The starting design is a 64-residue minibinder that lays two helices across its target, a TetR/AcrR family transcriptional regulator C-terminal domain-containing protein from Bacillota.

Target: MKTKELLADSFRTLVLTVPFQKISIKMITDGAHVIRPTFYNYFQDKYEVIEFLFDRDIGSKVEVMIENDMEQEAIKLMFICFEKNKEYYRRLFEITGQNSFGEFFAHYCEKTFFCILSRHPMKKMPCDLITPQSLAHYNALLLIEILKLWLSSPKNVPAEKIFEAYQYIMRTPILDMIQYPEI

Starting design: SEEKLQALFDEFDAVVAALGDYASRRRKTGSKKRKADLSRRISQAKARIIQLQDLRLAENIALQ

This is the structural model for those sequences.
């Protein structure tokens, strides 16, 4: 296993037991069995480690799948990967302040939906406010809110079930979800 | 089992990597024969990805 990956895996393990702000570079390098200066050969800070792990585990696969018109499978993969490391991601979403994971992930989702929308011609929209950028923004917000609901819930919902719920919400007008009483 | 879920994900990861490789090679080659072969491999990889996600669904539900 490469040194960069050993450092990143050490960091991931530490997030499970140590508050993010309390994780030192020395703790990371001790877990990877290297000296402290070695960290800076690979990463500028702890936030860059978060981004590396995200890209290795999720981002690179999603990119390949979108390039091959597998958008729904890529979104499902994201839920699956979050489930595989559910406590890690739950703790990442608790980080506050500048460079938070929440801000990184929001930007990632918006950029990803914009990429999806840009790959093929769009139908005519009903007004000029409905653009690839505004649609990407709104779809990213919905995905993020569903992910946050799932990660913070004490219920143990499988990744595939929450993905099915996401798909249902995306394709179903809210008023069609109501069972009107018979009169 | 957790072991079966990990095995399905490991194959999924390998198939996605293969898909990326086939797509890159298809873009780079000028050979019509190689493009056709890579297109078939791309289609097979895409089908396997879908199948692997369906298999994982069944196994993951069983662990509820």
């Amino acid at each position: 296993m490469k040194t960069k990956e050993l450092l990143a895996d050490s960091f991931r393990t530490l997030v499970l037991t140590v508050p993010f702000q309390k994780i030192s570079i020395k703790m990371i390098t001790d877990g990877a069995h290297v000296i402290r200066p070695t960290f800076y050969n690979y990463f500028q800070d702890k936030y860059e480690v978060i981004e590396f792990l995200f890209d290795r585990d999720i981002g690179s696969k999603v990119e390949v799948m979108i390039e091959n018109d597998m958008e729904q499978e890529a979104i499902k993969l994201m839920f699956i990967c979050f489930e595989k490391n559910k406590e890690y991601y739950r703790r990442l979403f608790e980080i506050t302040g500048q460079n938070s994971f929440g801000e990184f992930f929001a930007h990632y989702c918006e950029k990803t939906f914009f990429c999806i929308l840009s790959r093929h011609p769009m139908k005519k929209m009903p007004c000029d406010l409905i653009t690839p950028q505004s649609l990407a923004h709104y779809n990213a917000l919905l995905l993020i809110e569903i992910l946050k609901l799932w990660l913070s819930s004490p219920k143990n919902v499988p990744a595939e079930k929450i993905f099915e719920a996401y798909q249902y919400i995306m394709r179903t007008p809210i008023l069609d979800m109501i069972q009107y009483p018979e009169i | 089992s957790e072991e079966k879920l990990q095995a399905l994900f490991d194959e999924f990861d390998a198939v996605v990597a293969a898909l990326g490789d086939y797509a890159s090679r298809r873009r780079k080659t000028g050979s019509k024969k190689r493009k056709a072969d890579l297109s078939r491999r791309i289609s097979q990889a895409k089908a396997r990805i879908i199948q692997l996600q369906d298999l994982r669904l069944a196994e993951n539900i069983a662990l509820q």

On binder helix 1, F9, F12, V16 and L19 cover a largely nonpolar target surface that includes V64, M65, L77 and I80, while D13 pairs with target K61. Helix 2 runs from target N68 and M70, past E73 and K76, to E83 and E160. All structures and outcomes here are computed rather than measured. Each variant is built on, and compared with, the best design so far, called the incumbent.

## Variant 1: F12→N

Q: If you tried F12→N in the binder, what outcome would you anticipate?

A: A decline in predicted binding. Binder F12 rests against target M65 and L77, whereas asparagine only grazes L77. A small polar amide is probably a poor substitute for an aromatic ring on this greasy surface.

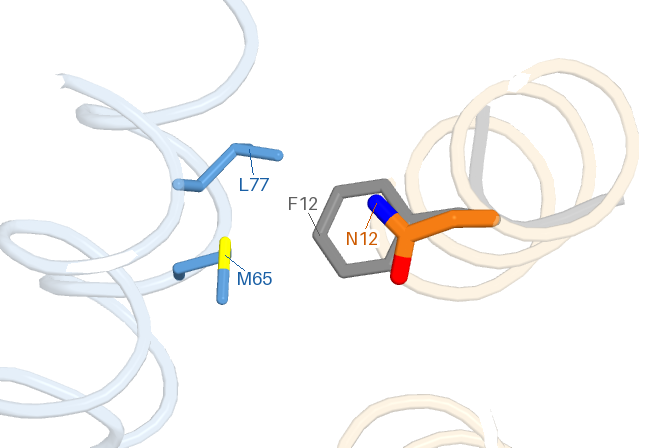
F12→N beside target M65 and L77, with the old side chain gray, the new one orange and target residues blue. Dashes in these pictures mark polar contacts in a single prediction; the text goes by what most predictions agree on, which may be fewer bonds.

## Variant 2: V16→K

Q: I'm tempted to drop V16→K from the panel. Would I miss a better binder?

A: No, predicted binding falls sharply. Binder V16 nestles among target K61, V64 and M65. The lysine variant cannot be placed reliably, but a long, positive side chain plausibly crowds this spot and repels target K61.

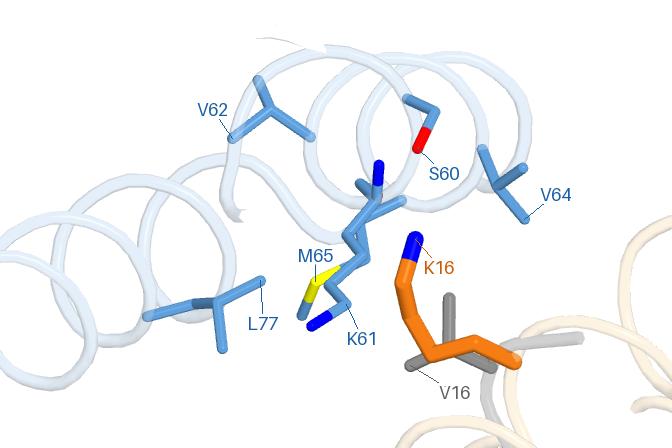
V16→K with target K61, V64, M65 and their neighbours.

## Variant 3: Q53→L + Q64→R

Q: Would you expect Q53→L + Q64→R to destabilise the complex?

A: No, predicted stability stays about the same. Leucine gives up binder Q53's hydrogen bond to the target E73 backbone but adds contact with target L77 and I80. At the binder's tip, arginine trades contact with target P158 for a hydrogen bond to the N156 backbone. Gains and losses may cancel, and the incumbent stays.

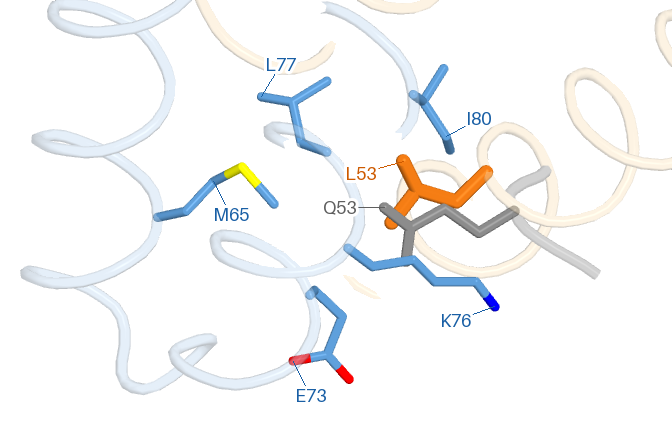
Q53→L with target E73, K76, L77 and I80.

## Variant 4: L19→I

Q: I'm deciding whether to order L19→I. Does it bind better or worse than the incumbent?

A: Far worse, by prediction. Both isomers touch target V64 and N68, so their own contacts don't explain the drop. Isoleucine branches closer to the backbone and may nudge the helices, since binder F9, D13 and I50 all lose some contact.

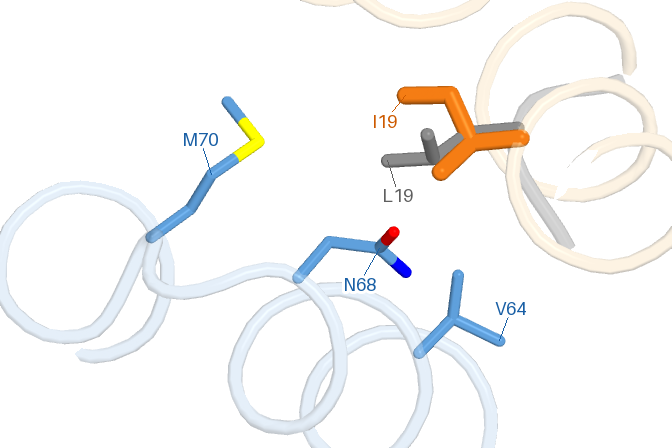
L19→I with target V64, N68 and M70.

## Variant 5: I49→Y

Q: I'm curious: does I49→Y hold the target more firmly than the incumbent does?

A: No, the modelled hold is less firm. Binder I49 touches target M70, and tyrosine also reaches M65 and E73. However, binder F12 loses target M65 and L77, suggesting that the bulky ring gains its contacts at a neighbour's expense.

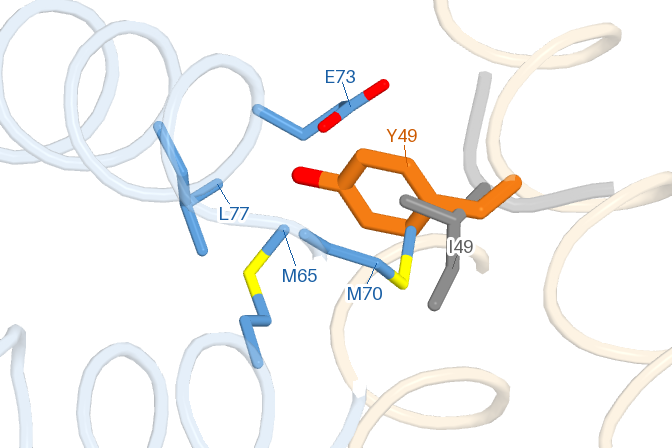
I49→Y with target M65, M70, E73 and L77.

## Variant 6: F9→Y + K46→Q

Q: What does F9→Y + K46→Q do to the strength of the complex?

A: Nothing notable is predicted, and the incumbent stays. Tyrosine keeps binder F9's contact with target K84 but leaves L77, I80 and C81, perhaps because its hydroxyl prefers water. Glutamine preserves binder K46's hydrogen bond to the target N68 backbone and its contact with M70.

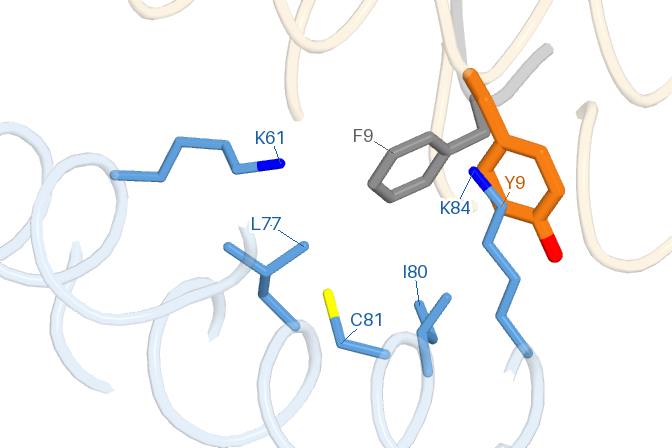
F9→Y with target L77, I80, C81 and K84.

## Variant 7: K46→L + Q53→L

Q: What would you anticipate for binding if you tried K46→L + Q53→L?

A: A predicted decline. Binder L46 touches target M65, N68 and M70, and binder L53 still meets target E73 and K76. But the hydrogen bonds to the target's N68 and E73 backbones disappear, and the binder shifts. Those bonds may help position helix 2, though neither mutation can be blamed alone.

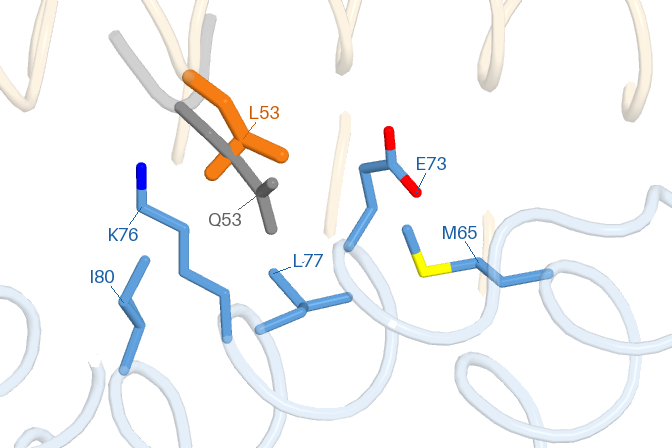
Q53→L with target M65, E73, K76, L77 and I80.

## Variant 8: K46→M + I49→L

Q: Would dropping K46→M + I49→L from the panel mean missing a better binder?

A: No, computed binding is far worse. Binder K46 and I49 both lean on target M70, and methionine cannot supply lysine's hydrogen bond to the target N68 backbone. No dependable bound arrangement emerges, so the cause remains uncertain.

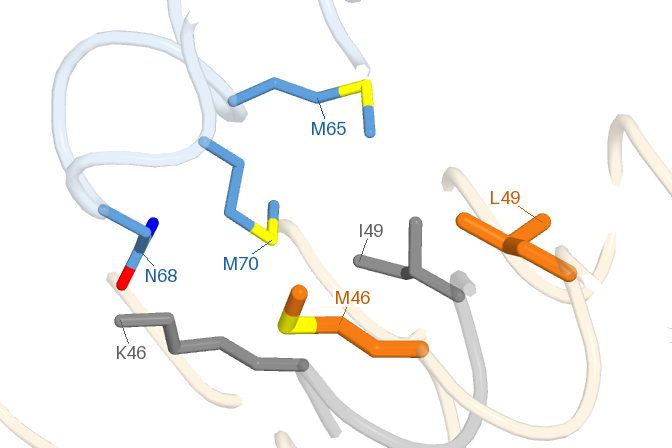
K46→M + I49→L with target M65, N68 and M70.

## Variant 9: D13→Q

Q: Would you expect D13→Q to destabilise the complex?

A: Yes, the complex is predicted to be less stable. Binder D13 forms a salt bridge with target K61. Glutamine still touches that lysine and hydrogen-bonds to it, so the missing negative charge is the likely cost.

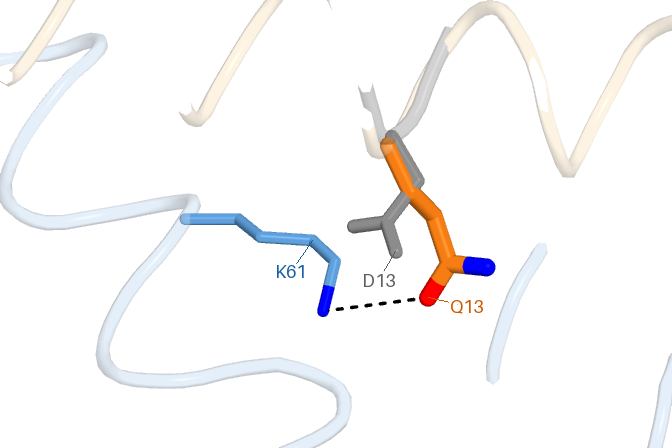
D13→Q with target K61.

## Variant 10: Q6→E

Q: Before I order Q6→E, does it bind better or worse than the incumbent?

A: Neither; predicted binding is about the same, and the mutation is not kept. Binder Q6 hydrogen-bonds to target K84, while glutamate finds no lasting partner despite its complementary charge. This bond appears dispensable.

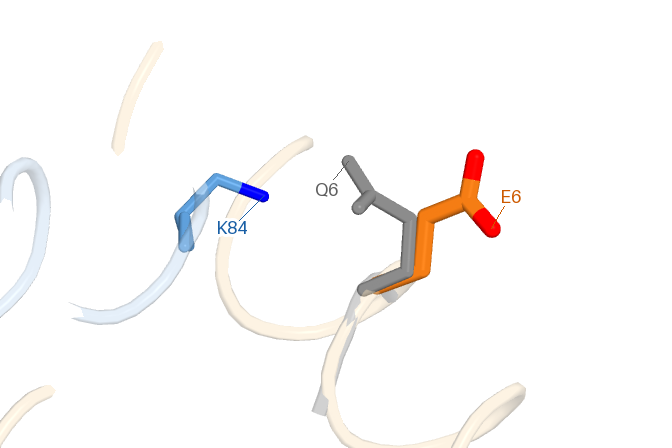
Q6→E with target K84.

## Variant 11: A23→V + I50→M

Q: I'd appreciate your insight: does A23→V + I50→M leave the target more firmly bound?

A: No, much less firmly in the prediction. Valine, like alanine, only brushes target N68, and methionine keeps isoleucine's partners, target M70 and E73. Distant contacts lapse, including binder N60's hydrogen bond to target E83, but the local contacts don't explain so large a loss.

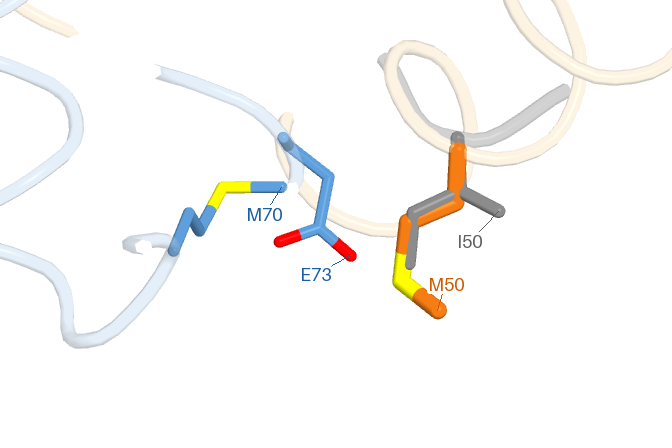
I50→M with target M70 and E73.

## Variant 12: G20→M + L57→F

Q: What does G20→M + L57→F do to the strength of the complex?

A: It greatly weakens the modelled complex. Methionine settles against target V64, which glycine hardly reaches, while binder V16 loses its contact there. Phenylalanine keeps leucine's contact with target E160 and adds E164. Crowding on helix 1 or a large ring beside acidic residues could be responsible.

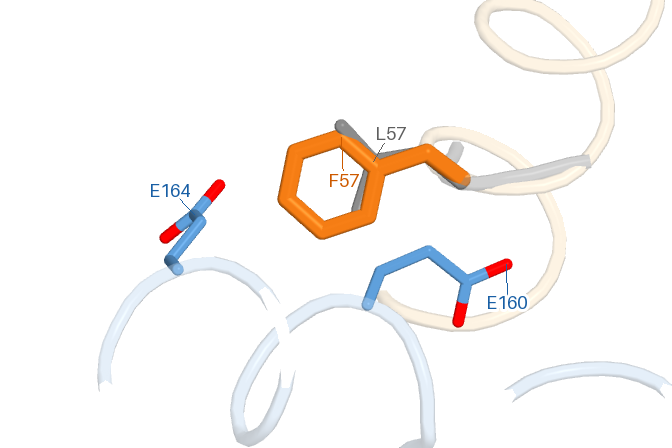
L57→F with target E160 and E164.

## Variant 13: F9→Y + L57→V

Q: If you tried F9→Y + L57→V, what outcome would you anticipate?

A: Essentially no change in predicted binding, so the starting design remains the incumbent. Tyrosine again touches only target K84, and valine retains leucine's contact with target E160. Together with variant 6, this suggests that some of binder F9's nonpolar contacts are expendable.

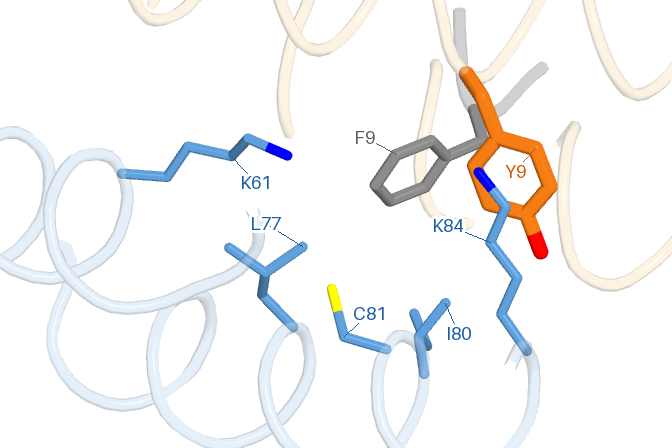
F9→Y with target K61, L77, I80, C81 and K84.

## Variant 14: N60→Q + Q64→R

Q: I'm tempted to drop N60→Q + Q64→R. Would I miss a better binder?

A: Yes, it is predicted to bind better, and it becomes the incumbent. Binder N60 hydrogen-bonds to target E83 and E160; the longer glutamine instead bonds to the target I80 backbone and lies against E83. Arginine keeps binder Q64's contact with target P158, forms a salt bridge with E83, and hydrogen-bonds to the backbone and side chain of N156. That salt bridge is absent in variant 3, so the mutations may cooperate, but neither is tested alone.

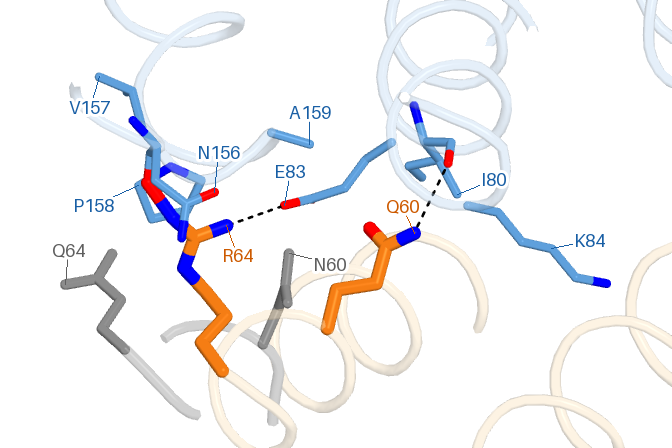
N60→Q + Q64→R with target I80, E83, N156 and P158.

## Variant 15: Q53→L

Q: Would you expect Q53→L alone to destabilise the new incumbent's complex?

A: Yes, computed stability falls, so Q53 stays. In this incumbent, binder Q53 already touches target K76, L77 and I80 while hydrogen-bonding to the backbone and side chain of E73. Leucine meets the same residues without those bonds, apparently giving up polar anchoring for little in return.

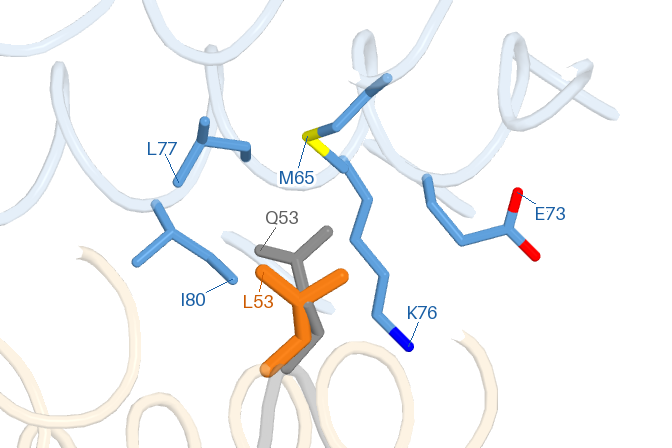
Q53→L with target E73, K76, L77 and I80.

## Variant 16: R56→M

Q: I'm deciding whether to order R56→M. Does it bind better or worse than the incumbent?

A: Better, by prediction, and the mutation is kept. Binder R56 starts out with salt bridges to target E83 and E160, but in the incumbent it only touches target I80. Methionine keeps that nonpolar contact, probably avoiding the cost of an unpaired charge. Binder Q53 loses its bond to the target E73 side chain but keeps the backbone bond, hinting that the latter matters more.

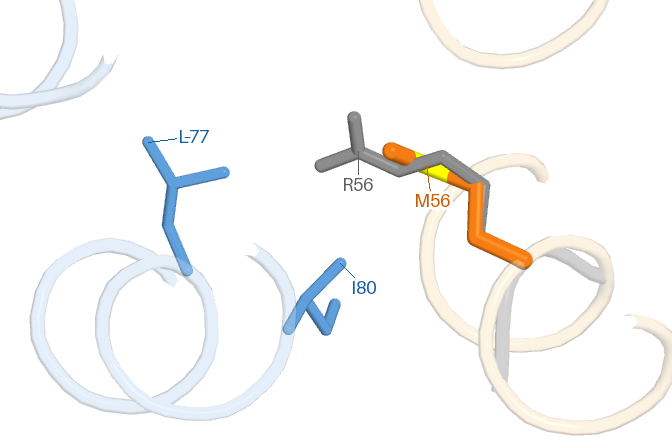
R56→M with target L77 and I80.

## The final design

The best design carries R56→M + N60→Q + Q64→R and is predicted to bind far better than the start, with a confidently modelled interface.

Final design: SEEKLQALFDEFDAVVAALGDYASRRRKTGSKKRKADLSRRISQAKARIIQLQDLMLAEQIALR

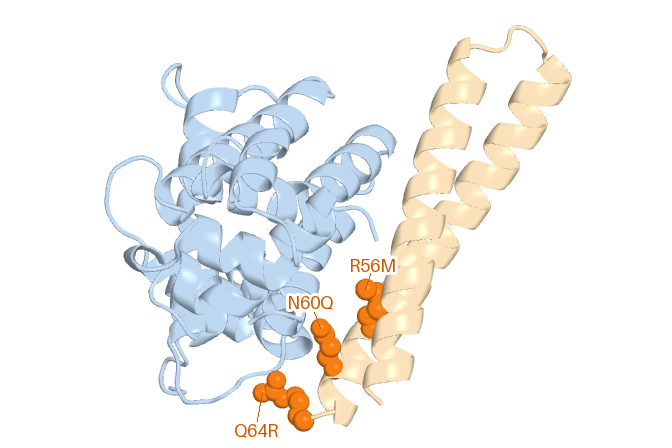
The final complex, with the target pale blue, the binder pale orange and the side chains of R56→M + N60→Q + Q64→R as orange spheres.

## What this target wants

On binder helix 1, the predictions favor aromatic F12, compact V16 and L19 over target V64, M65 and L77, with a negative charge at position 13 facing target K61. Binder positions 6 and 9 appear more forgiving.

On helix 2, they favor hydrogen-bond donors at positions 46 and 53 for the target N68 and E73 backbones, isoleucines at 49 and 50 against target M70, and Q60 together with the terminal R64 around target I80, E83 and N156. With that pair present, nonpolar methionine suits binder position 56.

The predictions argue against polar or charged replacements at binder positions 12 and 16, isoleucine at 19, a bulky ring at 49, and removing D13's charge or Q53's amide. They also disfavor the paired changes tried at 46 and 49, 23 and 50, and 20 and 57. Extra contact is not enough, especially when it displaces a well-seated neighbour or costs a hydrogen bond to the target's backbone.